# Mutations on a nanobody against a DUF952 domain-containing protein

The target is a DUF952 domain-containing protein from the bacterium Nitriliruptor, and the binder is a 118-residue nanobody (VHH). The structures here are models, and the changes in binding are what a computation predicts, not anything observed in an experiment.

Target sequence: MLVEQPVTPILHIAVATEWEAAGSSYAPPAFTEDGFVHCSAPHQIATVADARFAGREDLVVLTIDSTRLTAPVVWEDLADEGQQFPHVYGPIDRTAVLEARPYRPGPDGRFPRPL

Starting binder sequence: QVQLQESGGGLVQAGGSLRLSCAASGYTLSRGYTGWYRQAPGKEREFVAAINSEGYIHYADSVKGRFTISRDNAKNTVYLQMNSLKPEDTAVYYCAAVKSMILGERYWGQGTQVTVSS

In silico complex, binder last:
């Protein structure tokens, strides 16, 4: 007996112009440098945004349906930080992206949770 | 307290081979993401190869088929076997490991010089 697993979207913070310039397949510079696309669960992404992208207003958050990706999604704690992050070991097919929304700090200078 | 120590660089003729080693202390390579980067004079540092905790490996296009990354968990060491070396492979080679995914930071070794003469 197989139980259908609930699908939880994974999120990626992209520079808006890099996302807009991508064709059918998105491979950010970080993918070329690291060999994977760093993604986050909804509860993780605001912390990552505050740490990596403070003050940036040129971003989008991509909502990704991981079941539509052709590349492996690996949940891993590469830095032994006490939590796992979803990493996509290949480019992101545009058809896997459910939504791209502008993503910027709120009035307090912190990024809000998008979901 | 995390240290990455590269070794194995040197002078080699084109077509030759070298094996680089990166020994880690204070960092468990089998649980992390470790890779090799290189920087030639006057150029930006570029990615060469990396291996993650589950054994996924990624190579830069310029080295595919010539370079092989591997890991010895018992020695806590990552290797880069470089075959069919070309003069354009001349660079300082750095070992790097992910320090923080939240902050996007890496630990870096001191680097080892590889010089490929024609």
């Amino acid at each position: 007996m197989l139980v259908e697993q609930p699908v939880t979207p994974i999120l990626h913070i992209a520079v808006a112009t890099e996302w807009e310039a991508a064709g059918s397949s998105y491979a950010p510079p970080a993918f070329t440098e690291d060999g994977f696309v760093h993604c986050s669960a909804p509860h993780q992404i605001a912390t990552v945004a505050d740490a990596r992208f403070a003050g940036r207003e040129d971003l989008v958050v991509l909502t990704i349906d991981s079941t539509r990706l052709t590349a492996p999604v690996v949940w891993e704690d590469l830095a032994d930080e006490g939590q796992q992050f979803p990493h996509v070991y290949g480019p992101i097919d545009r058809t896997a992206v459910l939504e791209a929304r502008p993503y910027r700090p709120g009035p307090d200078g912190r990024f809000p949770r998008p979901l | 307290q995390v240290q990455l120590q590269e070794s194995g660089g040197g002078l080699v003729q084109a077509g030759g081979s070298l094996r680089l080693s990166c020994a880690a202390s204070g960092y468990t390579l089998s649980r992390g993401y470790t890779g090799w980067y290189r920087q030639a004079p006057g150029k930006e540092r570029e990615f060469v190869a990396a291996i993650n905790s589950e054994g996924y490996i990624h190579y830069a296009d310029s080295v595919k088929g010539r370079f092989t990354i591997s890991r010895d968990n018992a020695k806590n060491t990552v290797y880069l076997q470089m075959n069919s070396l070309k003069p354009e492979d001349t660079a300082v080679y750095y070992c790097a490991a992910v320090k923080s995914m939240i902050l996007g930071e890496r630990y870096w070794g001191q680097g080892t010089q590889v010089t490929v003469s024609s």

Numbering runs sequentially along each chain, so it won't match the usual antibody schemes.

In the starting model, the binder's CDR3 did much of the work. M101 lay among the target's F36, H38, L78, F85 and H87, while its backbone and that of I102 hydrogen-bonded to the target. V98 and L103 added greasy contacts. Around this core, the binder's R31 and R106 formed salt bridges with the target's D80 and D34, Y33 covered F36 and L78, N52 hydrogen-bonded to E76, and Y56 rested on V74 and Y89. The site is therefore mixed: a hydrophobic floor with plenty of acid around it.

Each candidate below was built on the parent, meaning the best design up to that point.

## 1. G32I

G32 is in CDR1, where it made only slight contact with the target's L78. The G32I variant of the binder was predicted to keep its affinity, so the parent stayed as it was. In the model, I32 reached L78 and A79, and the binder's Y27 picked up a hydrogen bond to D80. Probably the extra greasy contact was too small to matter much.

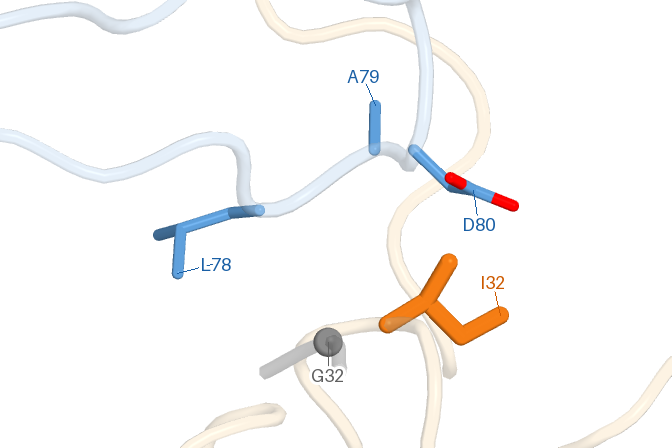
Close-up of G32I, with the old side chain in gray, the new one in orange and the target's L78, A79 and D80 in blue. Throughout, dashed lines are the polar contacts of just the one model drawn; the text counts only contacts that most of the models share.

## 2. Y33V

Y33, also in CDR1, lay against the target's F36 and L78. Tagged Y33V, the binder was now predicted to bind the target less readily, and the parent was kept. V33 still met L78 but no longer F36, and the binder's M101 lost its contact with F85. The likely reason is size: valine is much smaller than tyrosine and covers less of the hydrophobic surface.

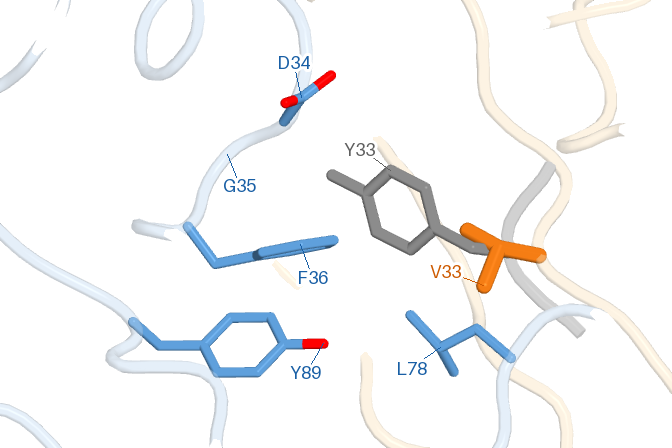
Close-up of Y33V with the target's D34, G35, F36, L78 and Y89.

## 3. I102P

I102 sits in CDR3. Its backbone hydrogen-bonded to the target's R52, and its side chain touched E81 and F85. Checked in silico, I102P looked like a severe binder downgrade, and the parent was unchanged. The model could not place P102 reliably, so there are no new contacts to read. One inference is safe: proline has no backbone NH to offer and is rigid, a poor match for a loop that binds partly through its backbone.

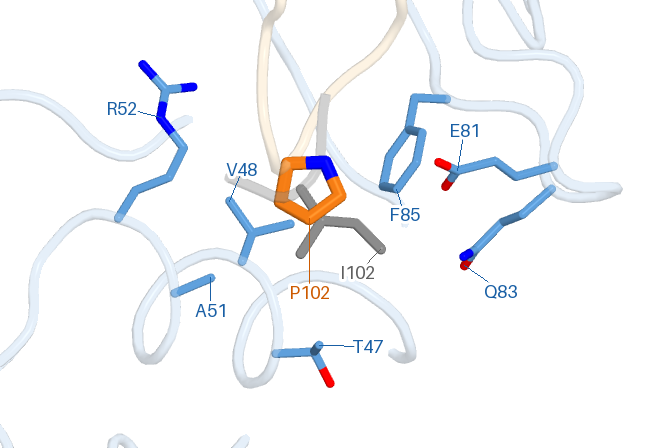
Close-up of I102P with the target's T47, V48, A51, R52, E81, Q83 and F85.

## 4. G104R and R106V

Both mutations fall late in CDR3. G104 only grazed the target's R52, while R106 held a salt bridge with D34. The G104R, R106V variant of the binder was predicted to lose much of its affinity, so the parent stayed. Neither new side chain had a dependable position. Placing an arginine near the target's R52 while removing the positive charge opposite D34 plausibly hurt on both counts, but the pair can't be separated.

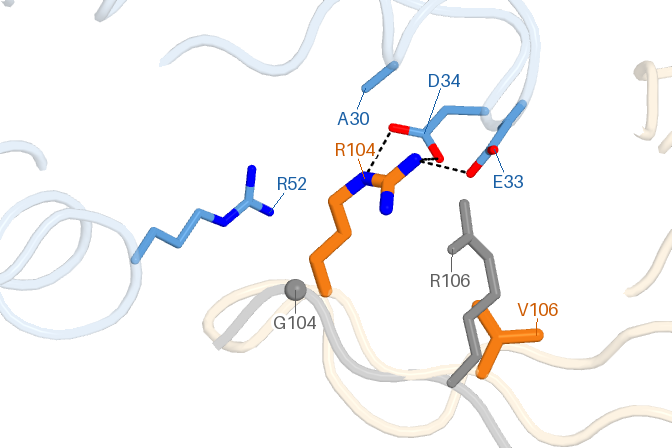
Close-up of G104R and R106V with the target's A30, E33, D34 and R52.

## 5. G32L and N52F

G32 in CDR1 made slight contact with the target's L78, and N52 in CDR2 hydrogen-bonded to E76. Tagged G32L and N52F, the binder was now predicted to bind the target far less readily; the parent was retained. The model gave no trustworthy placement for either residue. Phenylalanine cannot replace asparagine's side-chain hydrogen bond, which may be part of the story, though the share of each mutation is unknown.

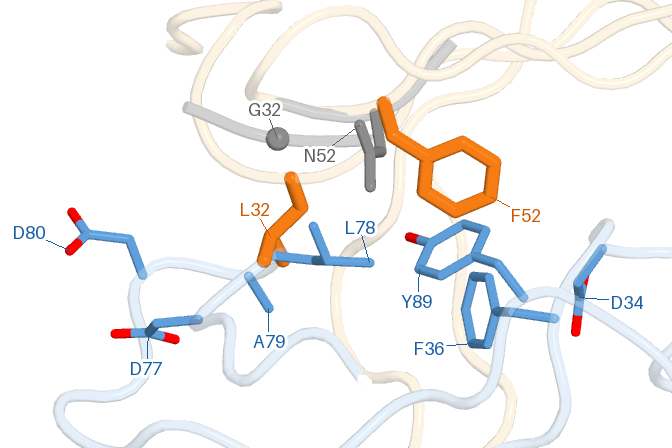
Close-up of G32L and N52F, the variant laid onto the earlier design's pose, with the target's D34, F36, D77, L78, A79, D80 and Y89.

## 6. G104P and R106N

These are the same two CDR3 positions as in candidate 4: G104 beside the target's R52, and R106 paired with D34. Checked in silico, G104P with R106N looked like a large binder downgrade, and the parent carried on. Again, the model did not settle on a position for either side chain. Asparagine is neutral, so it can't form the salt bridge, and proline stiffens the loop; either or both could be responsible.

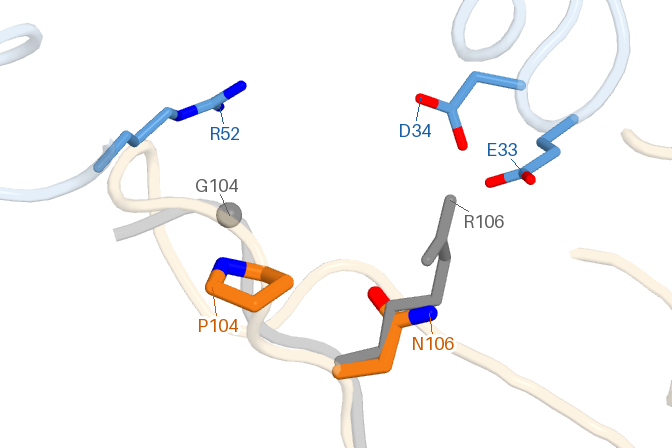
Close-up of G104P and R106N, the variant laid onto the earlier design's pose, with the target's E33, D34 and R52.

## 7. Y33P and N52L

Y33 covered the target's F36 and L78, and N52 hydrogen-bonded to E76. The Y33P, N52L variant of the binder was predicted to lose a great deal of affinity, leaving the parent in place. No reliable contacts were modelled for P33 or L52. The pair swaps an aromatic ring for a small, rigid residue and a polar group for a greasy one, so both changes are suspects.

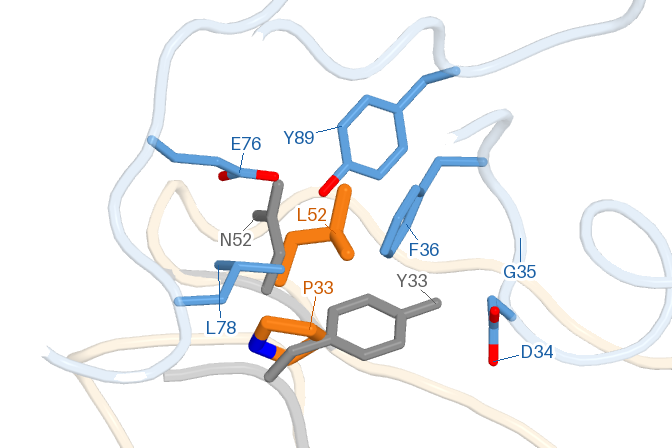
Close-up of Y33P and N52L, the variant laid onto the earlier design's pose, with the target's D34, G35, F36, E76, L78 and Y89.

## 8. Y27F and N52Y

Y27 in CDR1 made only marginal contact with the target's L78, while N52 hydrogen-bonded to E76. Tagged Y27F and N52Y, the binder was now predicted to bind the target much less readily, and the parent was kept. Neither residue could be placed with confidence. Tyrosine is polar enough to hydrogen-bond but far bulkier than asparagine, so crowding at 52 is a reasonable guess, no more.

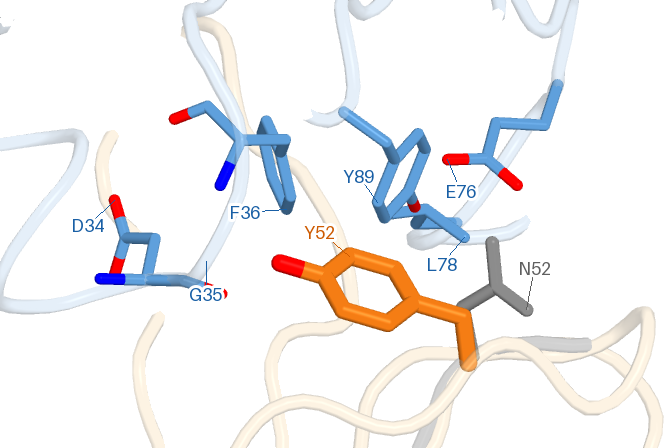
Close-up of N52Y, the variant laid onto the earlier design's pose, with the target's D34, G35, F36, E76, L78 and Y89.

## 9. Y56P and M101P

Y56 in CDR2 rested on the target's V74 and Y89. M101, at the heart of CDR3, touched F36, H38, L78, F85 and H87, with backbone hydrogen bonds to R52 and E81. Checked in silico, Y56P with M101P looked like a heavy binder downgrade; the parent stood. The model offered no firm position for either proline. Two large side chains were lost at once, which probably stripped away much of the hydrophobic contact.

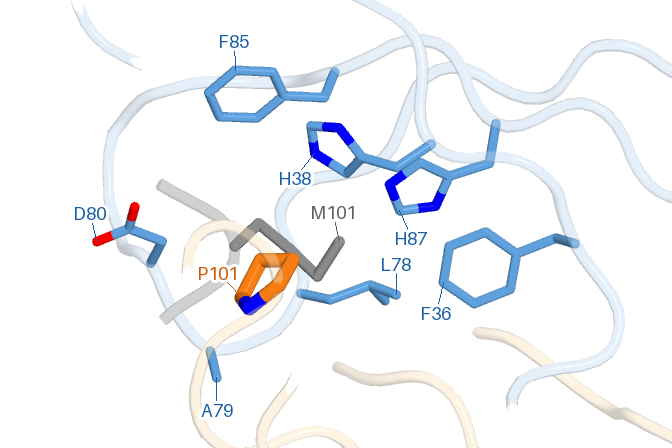
Close-up of M101P with the target's F36, H38, L78, A79, D80, F85 and H87.

## 10. Y33I

Y33 was still the parent's residue here, lying on the target's F36 and L78. The Y33I variant of the binder was predicted to lose affinity, so the parent remained. I33 kept both contacts, and the binder's F47 gained one with T32, but M101 again lost F85, as it had with Y33V. The direct contacts of residue 33 don't explain the result; the disturbed M101 may.

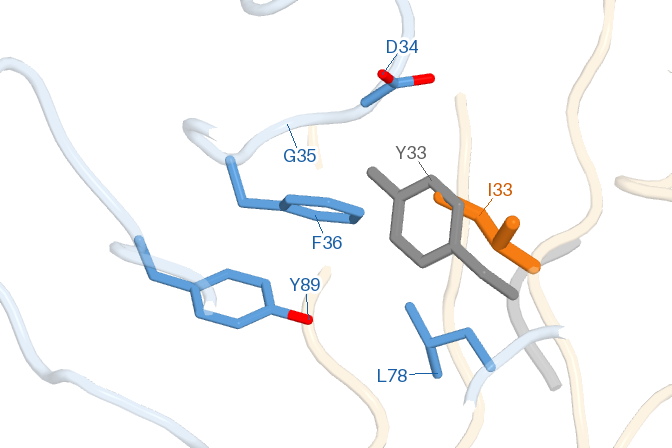
Close-up of Y33I with the target's D34, G35, F36, L78 and Y89.

## 11. I102F and G104I

In CDR3, I102 hydrogen-bonded through its backbone to the target's R52 and touched E81 and F85; G104 just brushed R52. Tagged I102F and G104I, the binder was now predicted to bind the target less readily, and the parent was unchanged. F102 gained V48 and I104 lay on R52, but the backbone hydrogen bond was gone and M101 lost F85 and H87. Extra bulk seems to have come at the expense of contacts already in place.

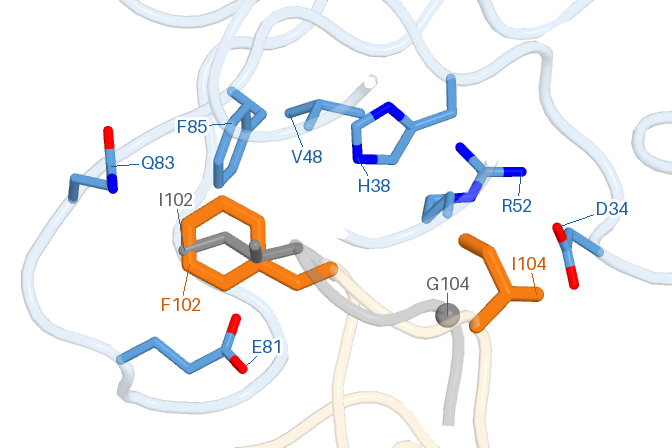
Close-up of I102F and G104I with the target's D34, H38, V48, R52, E81, Q83 and F85.

## 12. Y33R and H58N

Y33 lay on the target's F36 and L78, and H58 in CDR2 rested on G35. Checked in silico, Y33R with H58N looked like a binder upgrade, and both mutations were carried forward into a new parent. R33 kept F36 and L78, and its side chain hydrogen-bonded to the backbone of E33 and D34. N58 still touched G35, and the binder's R106 gained a salt bridge with E33. A positive charge suits this acidic corner, though H58N may have contributed too.

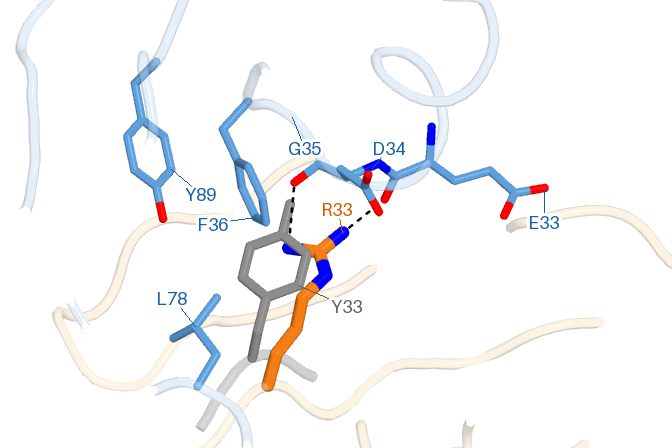
Close-up of Y33R with the target's E33, D34, G35, F36, L78 and Y89.

## 13. M101Q

In the new parent, M101 touched the target's F36, H38 and F85, with backbone hydrogen bonds to R52 and E81. The M101Q variant of the binder was predicted to gain affinity, and M101Q joined the parent. Q101 kept the backbone bonds, and its side chain added hydrogen bonds to D77 and E81 and to the backbone of L78 and Q83. The binder's R45 also formed a salt bridge with E33, while R33 lost some contacts. Glutamine's polar end probably found partners that methionine could not use.

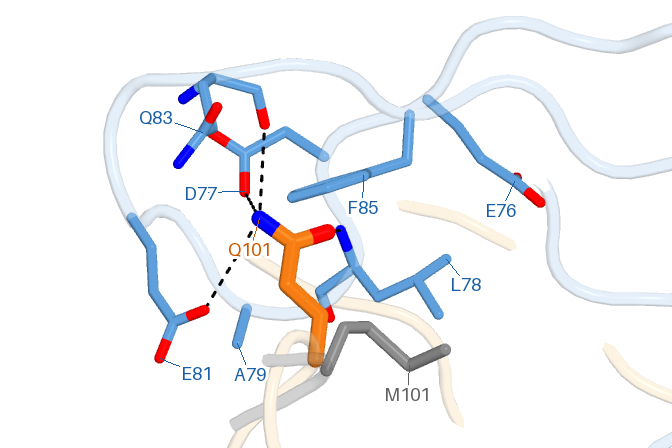
Close-up of M101Q with the target's E76, D77, L78, A79, E81, Q83 and F85.

## 14. Y56F

Y56 in CDR2 rested on the target's V74 and Y89. Tagged Y56F, the binder was now predicted to bind the target as before, so the parent kept its tyrosine. F56 touched the same two residues. The simplest inference is that the aromatic ring matters here and the hydroxyl does not.

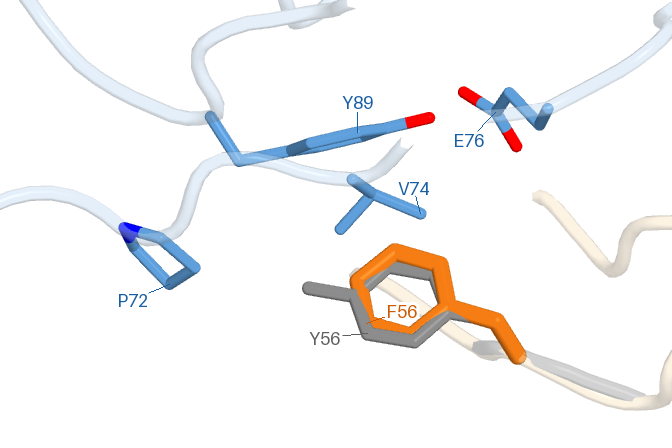
Close-up of Y56F with the target's P72, V74, E76 and Y89.

## 15. G32V and G104N

G32 made slight contact with the target's L78 and A79, and G104 with R52. Checked in silico, G32V with G104N looked like a binder upgrade, and both entered the parent. V32 lay on A79, while N104 lay on R52 and hydrogen-bonded to D34. The new polar contact is a likely contributor, since G32I alone had changed little, but the two mutations were never tested apart.

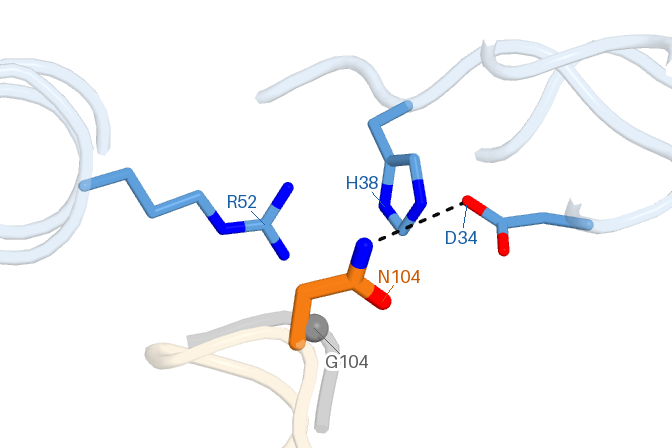
Close-up of G104N with the target's D34, H38 and R52.

## 16. Q101E

Q101 hydrogen-bonded through its side chain to the target's D77 and E81 and to the backbone of L78 and Q83. The Q101E variant of the binder was predicted to keep its affinity, and the parent kept its glutamine. E101 gained hydrogen bonds to H38 and H87 but sat close to the like charges of D77 and E81, and N104 lost its bond to D34. Gains and losses probably cancelled.

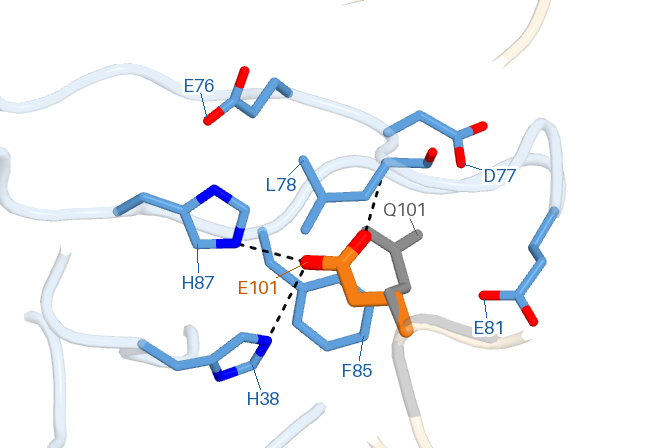
Close-up of Q101E with the target's H38, E76, D77, L78, E81, F85 and H87.

## 17. R106G

R106, late in CDR3, held a salt bridge with the target's D34. Tagged R106G, the binder was now predicted to bind the target as before, and the parent was left alone. G106 made no steady contact, and R33 lost its hydrogen bond to the backbone of D34. Losing a salt bridge at so little cost is surprising; N104, still bonded to D34, may have compensated.

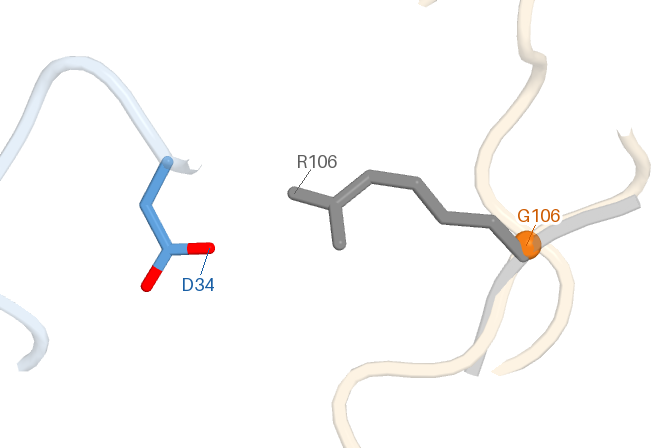
Close-up of R106G with the target's D34.

## The final design

The best design was the parent from candidate 15, carrying G32V, Y33R, H58N, M101Q and G104N. It was predicted to bind far better than the starting design.

Final binder sequence: QVQLQESGGGLVQAGGSLRLSCAASGYTLSRVRTGWYRQAPGKEREFVAAINSEGYINYADSVKGRFTISRDNAKNTVYLQMNSLKPEDTAVYYCAAVKSQILNERYWGQGTQVTVSS

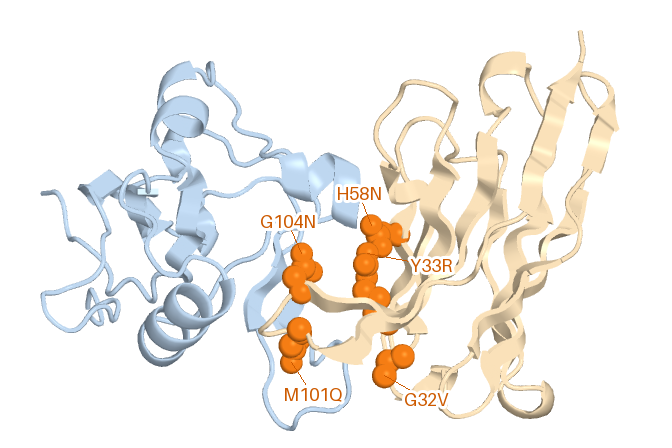
The whole final complex, target in pale blue and binder in pale orange, with the side chains that differ from the start as orange spheres.

## What this target wants from a binder

The predictions favor a binder that covers the hydrophobic floor while answering the acids around it. Position 101 is central: a long polar side chain that can hydrogen-bond among D77, E81 and the nearby backbone was favored over methionine, and glutamate merely matched glutamine. At 33, arginine came out ahead, albeit alongside H58N, while valine and isoleucine each fell short of tyrosine.

Position 56 favors an aromatic ring, with or without its hydroxyl. Position 102 is best left as isoleucine, whose backbone bonds to R52; proline there was very costly. At 104, small and polar asparagine appeared in a favored pair, whereas arginine, proline and isoleucine appeared only in disfavored ones. Position 32 tolerates a modest greasy side chain.

Asparagine at 52 looks worth keeping for E76, since phenylalanine, leucine and tyrosine all went with large predicted losses, though always beside a second mutation. R106 is less clear: its replacements did badly in pairs early on, yet glycine cost little once R33 and N104 were present. Above all, the predictions advise against proline in the contacting loops and against trading polar partners of the target's acids for bulk alone.